# Editing a helical minibinder against bacterial arsenate reductase

The target was a bacterial arsenate reductase, an enzyme that reduces arsenate to arsenite. Its binding site was a polar patch of loops and helices, rich in arginine and lysine but also carrying acidic residues. The binder was a 92-residue miniprotein that met this patch mainly through its second helix.

Target sequence: MSVVLYHNPDCSKSRALKSALEDRGQSFSVISYLQTPLSRSEILAVIGLLTEPPGAMVRKDRRFSELELDPSQYGEKASAENVADLLVDHPELMQRPILRGGHRAAIGRPLEQALDLL

Starting binder: DEEILLEFLRRVREILMEMGKNESFSSRINEEIDDLINDVNEIIELVEKLKKKGGLSEKEEEKIKEKVEEKLEELIIEIIEFLINLIEEILQ

Folding the sequences together gives this model.
Amino acid sequence: MSVVLYHNPDCSKSRALKSALEDRGQSFSVISYLQTPLSRSEILAVIGLLTEPPGAMVRKDRRFSELELDPSQYGEKASAENVADLLVDHPELMQRPILRGGHRAAIGRPLEQALDLL
Amino acid sequence: DEEILLEFLRRVREILMEMGKNESFSSRINEEIDDLINDVNEIIELVEKLKKKGGLSEKEEEKIKEKVEEKLEELIIEIIEFLINLIEEILQ
């Protein structure tokens, strides 16, 4: 089973998941998605593997507010297509960490949610 | 009860937004501020759903309350960790 971590090294939760994988001896690859942005099709693939709705992939932080985005468009009823369009243009808004393994993906918030994939 | 929690969460968000205006913080401290703001906004959204009780089944309401509790516990830990990291950065 190939395990992929979508990682932001400045994010403490992303570092915690990476460390937990290393402590378990888990073999995995790392995608630093701010350095090597995901394609639209890869974003859609990750959304399709998550158990949460597509809007869970969108961070509502300071940058979200600066862009004057409408929170109702990226909430519980957000379409995968609209989320993918946003994240192609604004990868900094992608939620992290994300662990992908086999036919599943999970946002590591909390950490245990992602570790339960393994 | 939900209104008191919302007032508290909105005040925490205000403080974080004001702290984020400091341009001298490292990228890691700024990322933690953004994480905290994101996490506060997620909890606010869940609590606002609870205020609109007319649209939720009893099971849906219980699930949301459980999620709010989990996220609040995580938020408290994250705030403590943030403060420790911030103090370390300032004292360097």

All structures and outcomes described here were computed, and none was measured in a laboratory. Each mutant carried one edit to the binder and was compared with the working design, the best sequence up to that point.

## N38W

Binder Asn38, in helix 2, hydrogen-bonded to the backbone of target Lys60. Predicted affinity fell when it became tryptophan. The ring lay against target Arg59, Lys60 and Arg109, but the hydrogen bond disappeared and neighbouring residues lost contacts with target Arg62, perhaps displaced by its bulk.

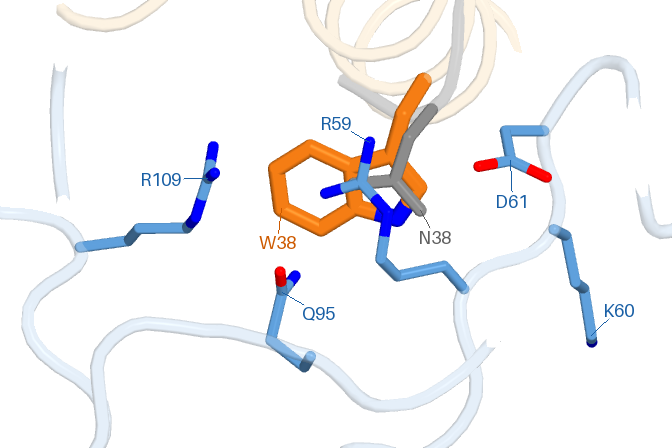
N38W near target Arg59, Lys60 and Arg109, with the old side chain gray, the new one orange and target residues blue. Throughout, dashed lines are the polar contacts of just the one model drawn; a bond that most other predictions lack is treated as absent in the text.

## K67N

Lys67, in binder helix 3, had no stable contact with the target. Asparagine left predicted affinity essentially unchanged and likewise stayed out of the interface.

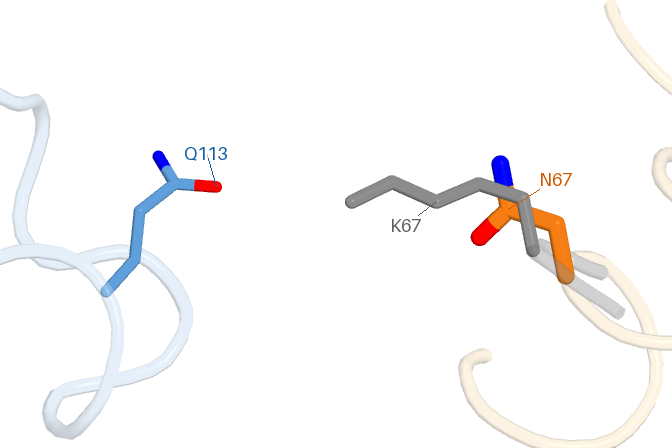
K67N with target Gln113.

## N38E

This edit put glutamate in place of Asn38, the binder's partner for the target Lys60 backbone. It was predicted to strengthen binding, and the mutant became the working design. Glu38 rested against target Arg59, Lys60 and Asp61 and hydrogen-bonded to Gln95. Binder Glu31 gained a salt bridge to target Arg59, while binder Asp39 lost one to Lys13. An acid plausibly suited these basic surroundings.

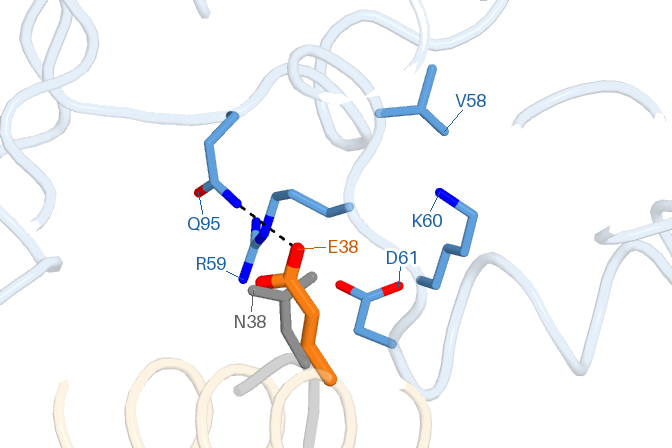
N38E with target Arg59, Lys60, Asp61 and Gln95.

## R28L

Arg28 in binder helix 2 lay against target Asp10 and Arg15, despite sharing the latter's charge. With leucine there, predicted affinity fell. Leu28 touched only Asp10, suggesting that arginine's reach or its charge near that acid outweighed any repulsion.

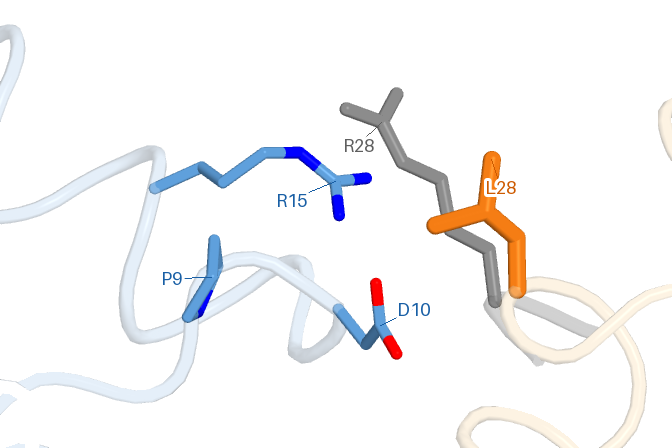
R28L with target Pro9, Asp10 and Arg15.

## I33E

Ile33, in binder helix 2, only grazed target Arg62 in the working design. Glutamate was predicted to weaken binding. It formed no lasting contact, and binder Asn30 and Asp34 lost their hydrogen bonds to Arg62. The isoleucine may have helped hold that arrangement together.

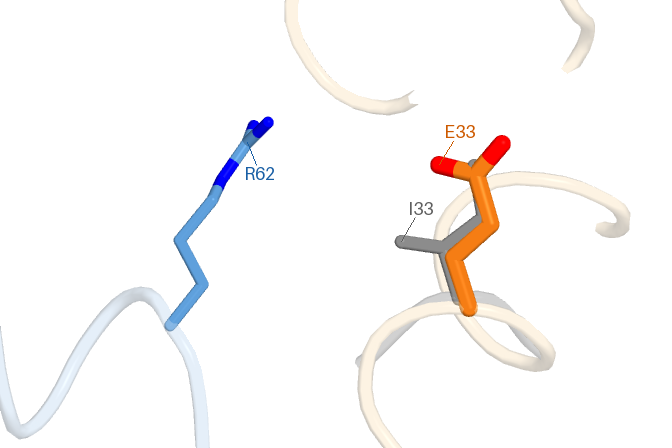
I33E with target Arg62.

## R28D

Binder Arg28, which touched target Asp10 and Arg15, was next changed to aspartate. Predicted affinity fell. Asp28 formed a salt bridge with Arg15 but placed a negative charge near Asp10. Like leucine, it was shorter and not basic, and it cost binder Glu38 its contact with target Asp61.

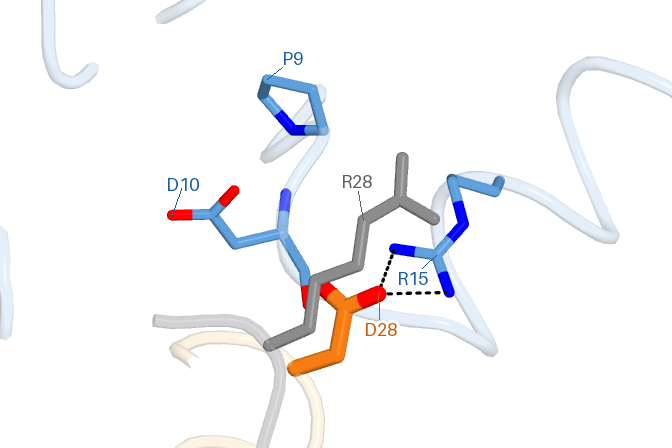
R28D with target Pro9, Asp10 and Arg15.

## S27W

Ser27 in binder helix 2 hydrogen-bonded to target Asp10. Tryptophan was predicted to weaken binding greatly. The ring scarcely met Asp10, and binder Asp34 lost packing and a hydrogen bond with target Arg62. A large group here probably disturbed the seating of the helix.

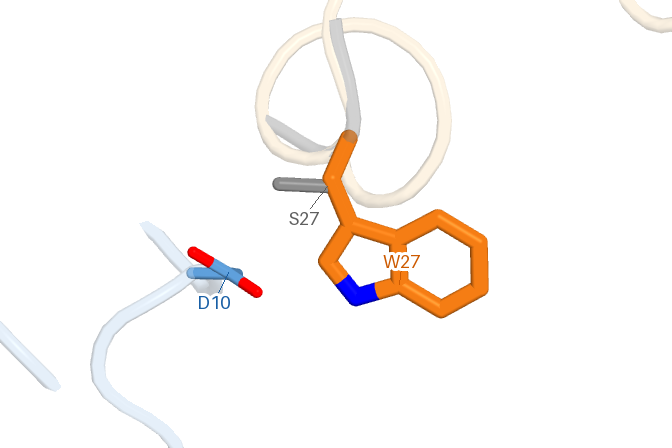
S27W with target Asp10.

## E38G

Glycine removed the binder's Glu38 side chain, which had touched target Arg59, Lys60, Asp61 and Gln95. Predicted affinity held roughly steady, and Glu38 was kept. Gly38 only brushed Lys60 and Asp61, while binder Glu31 gained packing on target Cys11 and Arg96. That may have compensated, but the glutamate's contacts were evidently not indispensable.

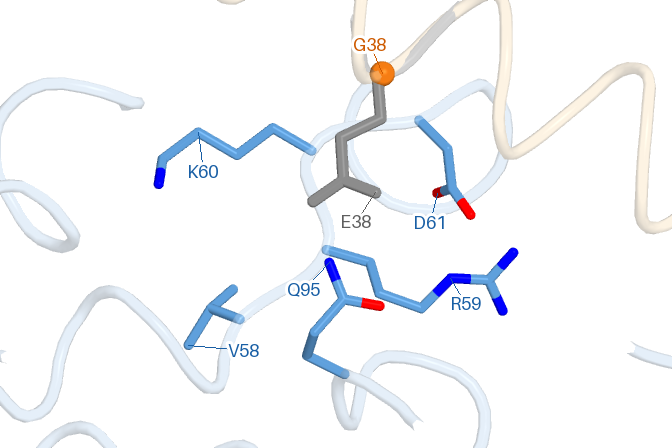
E38G with target Arg59, Lys60, Asp61 and Gln95.

## E31K

Binder Glu31, in helix 2, formed salt bridges with target Arg59 and Arg96, hydrogen-bonded to Asn8 and lay against Asp10. On reversal of its charge to lysine, predicted affinity fell steeply. Lys31 made only a glancing contact with Asp10, and the binder shifted, its Glu38 taking over both arginines. Repulsion from that pair was the likely cause.

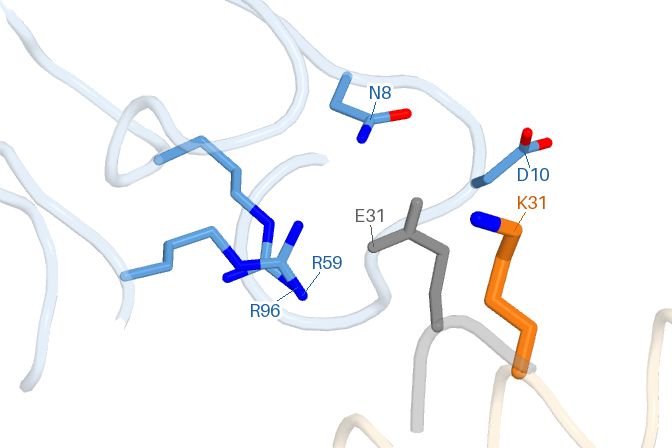
E31K with target Asn8, Asp10, Arg59 and Arg96.

## G20R

Gly20 in binder helix 1 made a backbone hydrogen bond to target Arg62. Arginine brought a large fall in predicted affinity. It pressed against Arg62, positive against positive, and binder Met17 and Asn30 lost their contacts with that residue. Both crowding and charge could have contributed.

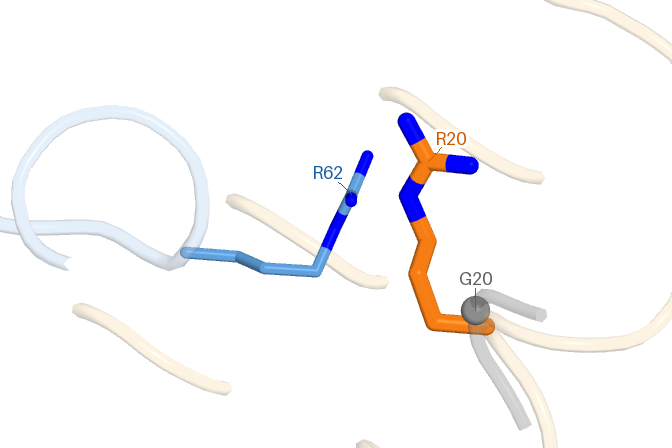
G20R with target Arg62.

## I37Y

Binder Ile37, in helix 2, lay against target Asp61 and Arg62. Predicted affinity rose with tyrosine, and this mutant became the working design. Tyr37 kept both contacts and reached target Ser65, packing against it and forming a hydrogen bond. Binder Glu38 gained a hydrogen bond to the target Lys60 backbone, although binder Gly20 lost its bond to Arg62. The longer, hydroxyl-tipped ring probably suited this polar surface.

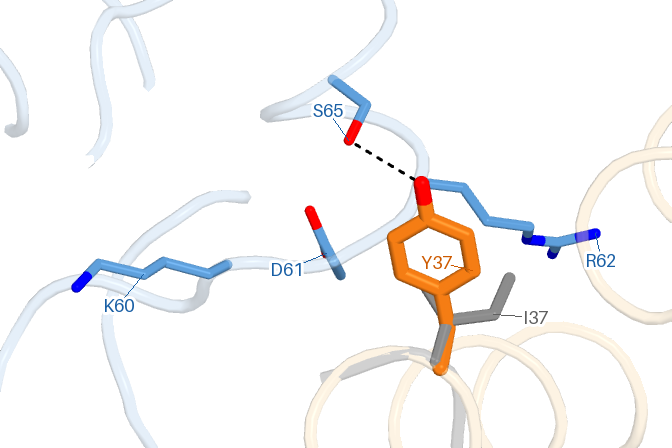
I37Y with target Asp61, Arg62 and Ser65.

## E38W

Binder Glu38, now touching target Arg59 and hydrogen-bonded to Lys60 and Gln95, was changed to tryptophan. This was predicted to weaken binding. Trp38 spread across these residues, Asp61 and Arg109, but made neither hydrogen bond, and binder Asn30 lost its bonds to target Arg62. As with N38W, bulk seemed to disturb contacts further along the helix.

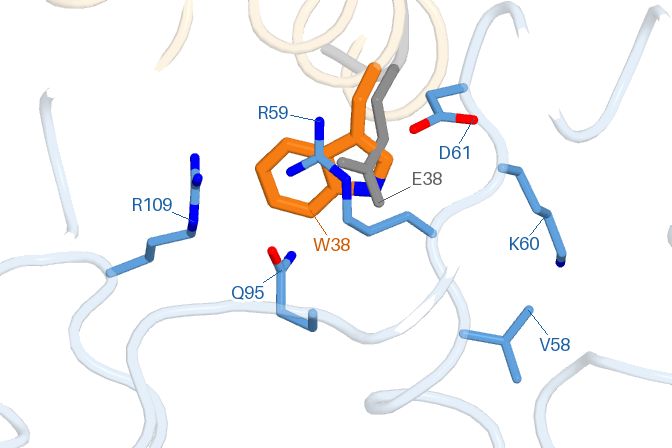
E38W with target Arg59, Lys60, Asp61, Gln95 and Arg109.

## K49N

Lys49, late in binder helix 2, formed a salt bridge with target Glu76. Asparagine made no appreciable difference to predicted affinity, and lysine stayed. Asn49 had no stable contact, so this peripheral bridge apparently contributed little.

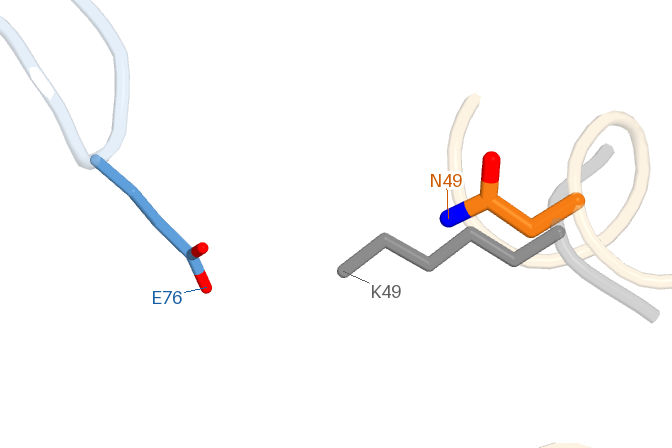
K49N with target Glu76.

## E78I

Glu78 in binder helix 3 formed a salt bridge with target Lys13. Isoleucine was predicted to weaken binding. It found no partner and no other contact changed, which suggested that this charge pair mattered.

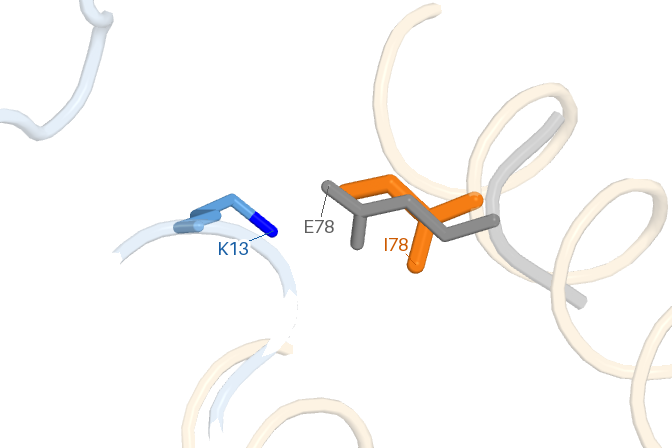
E78I with target Lys13.

## E38S

Serine replaced binder Glu38, which had contacted target Arg59, Lys60 and Gln95. Predicted affinity fell. Ser38 touched only target Asp61, and binder Glu31, Asp35 and Tyr37 each lost a contact, though Asp35 gained another. Size alone could not explain the result, since glycine had been tolerated, albeit before Tyr37 was present.

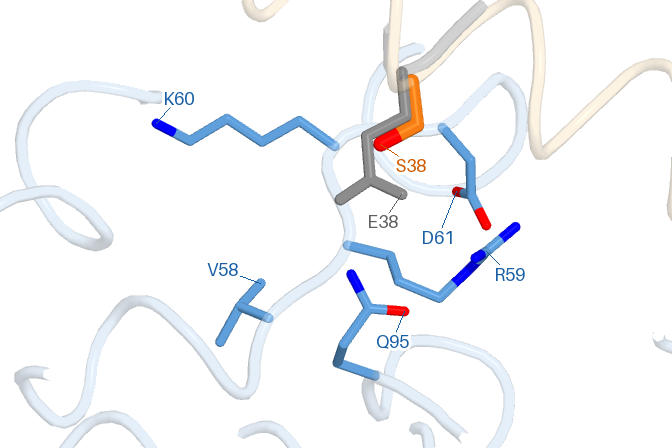
E38S with target Arg59, Lys60, Asp61 and Gln95.

## L16Y

Leu16 in binder helix 1 made only marginal contact with target Arg62. The change to tyrosine was predicted to weaken binding. Tyr16 gained a backbone hydrogen bond to Arg62, and the contacts did not account for the decline.

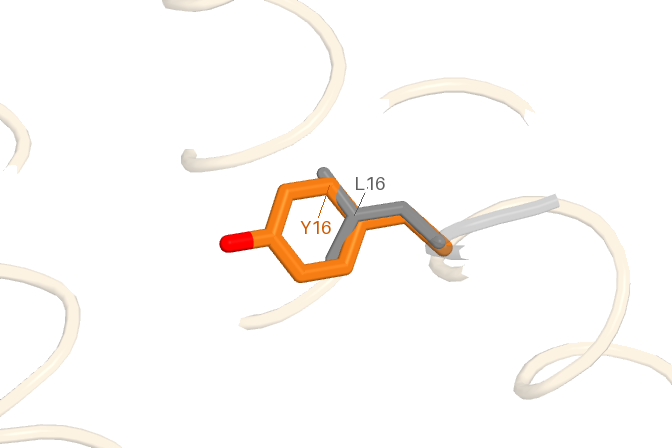
L16Y, with no target residue close enough to be drawn.

## The final design

The best design carried N38E and I37Y. Its interface was modelled with confidence, and its predicted affinity was far higher than that of the starting binder.

Final binder: DEEILLEFLRRVREILMEMGKNESFSSRINEEIDDLYEDVNEIIELVEKLKKKGGLSEKEEEKIKEKVEEKLEELIIEIIEFLINLIEEILQ

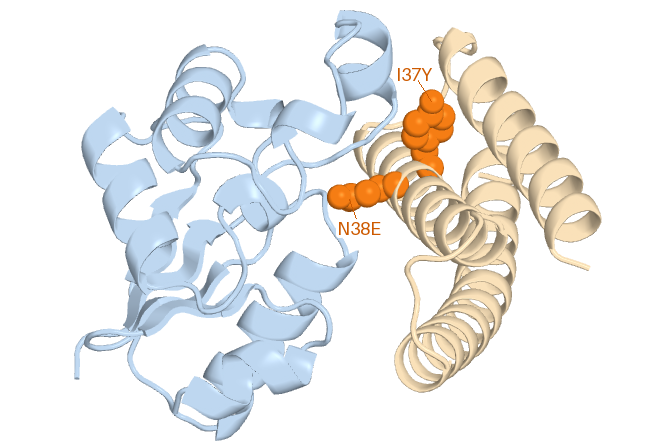
The final complex, with the target pale blue, the binder pale orange and the side chains that differ from the start as orange spheres.

## What the target wanted from a binder

The predictions favoured an acidic face on binder helix 2. Glu31 paired with target Arg59 and Arg96, and Asp35 with Arg96 and Arg109, while Glu78 on helix 3 paired with Lys13. Target Arg62 was held by binder Met17, Asn30, Ile33, Asp34 and Tyr37, and several edits that disturbed this cluster lowered predicted affinity. Asp34 and Asp35 were never edited, so their importance was inferred from contacts alone.

Among the binder residues tried, the predictions preferred glycine at position 20, a small polar serine at 27, arginine at 28 beside target Asp10, and tyrosine at 37 reaching target Ser65. Glutamate suited position 38, although glycine matched it before I37Y. Positions 49 and 67 tolerated asparagine. The changes to avoid were positive charge at 20 or 31, large aromatic rings at 16, 27 or 38, serine at 38, an acid at 28 or 33, and loss of the charge at 28 or 78.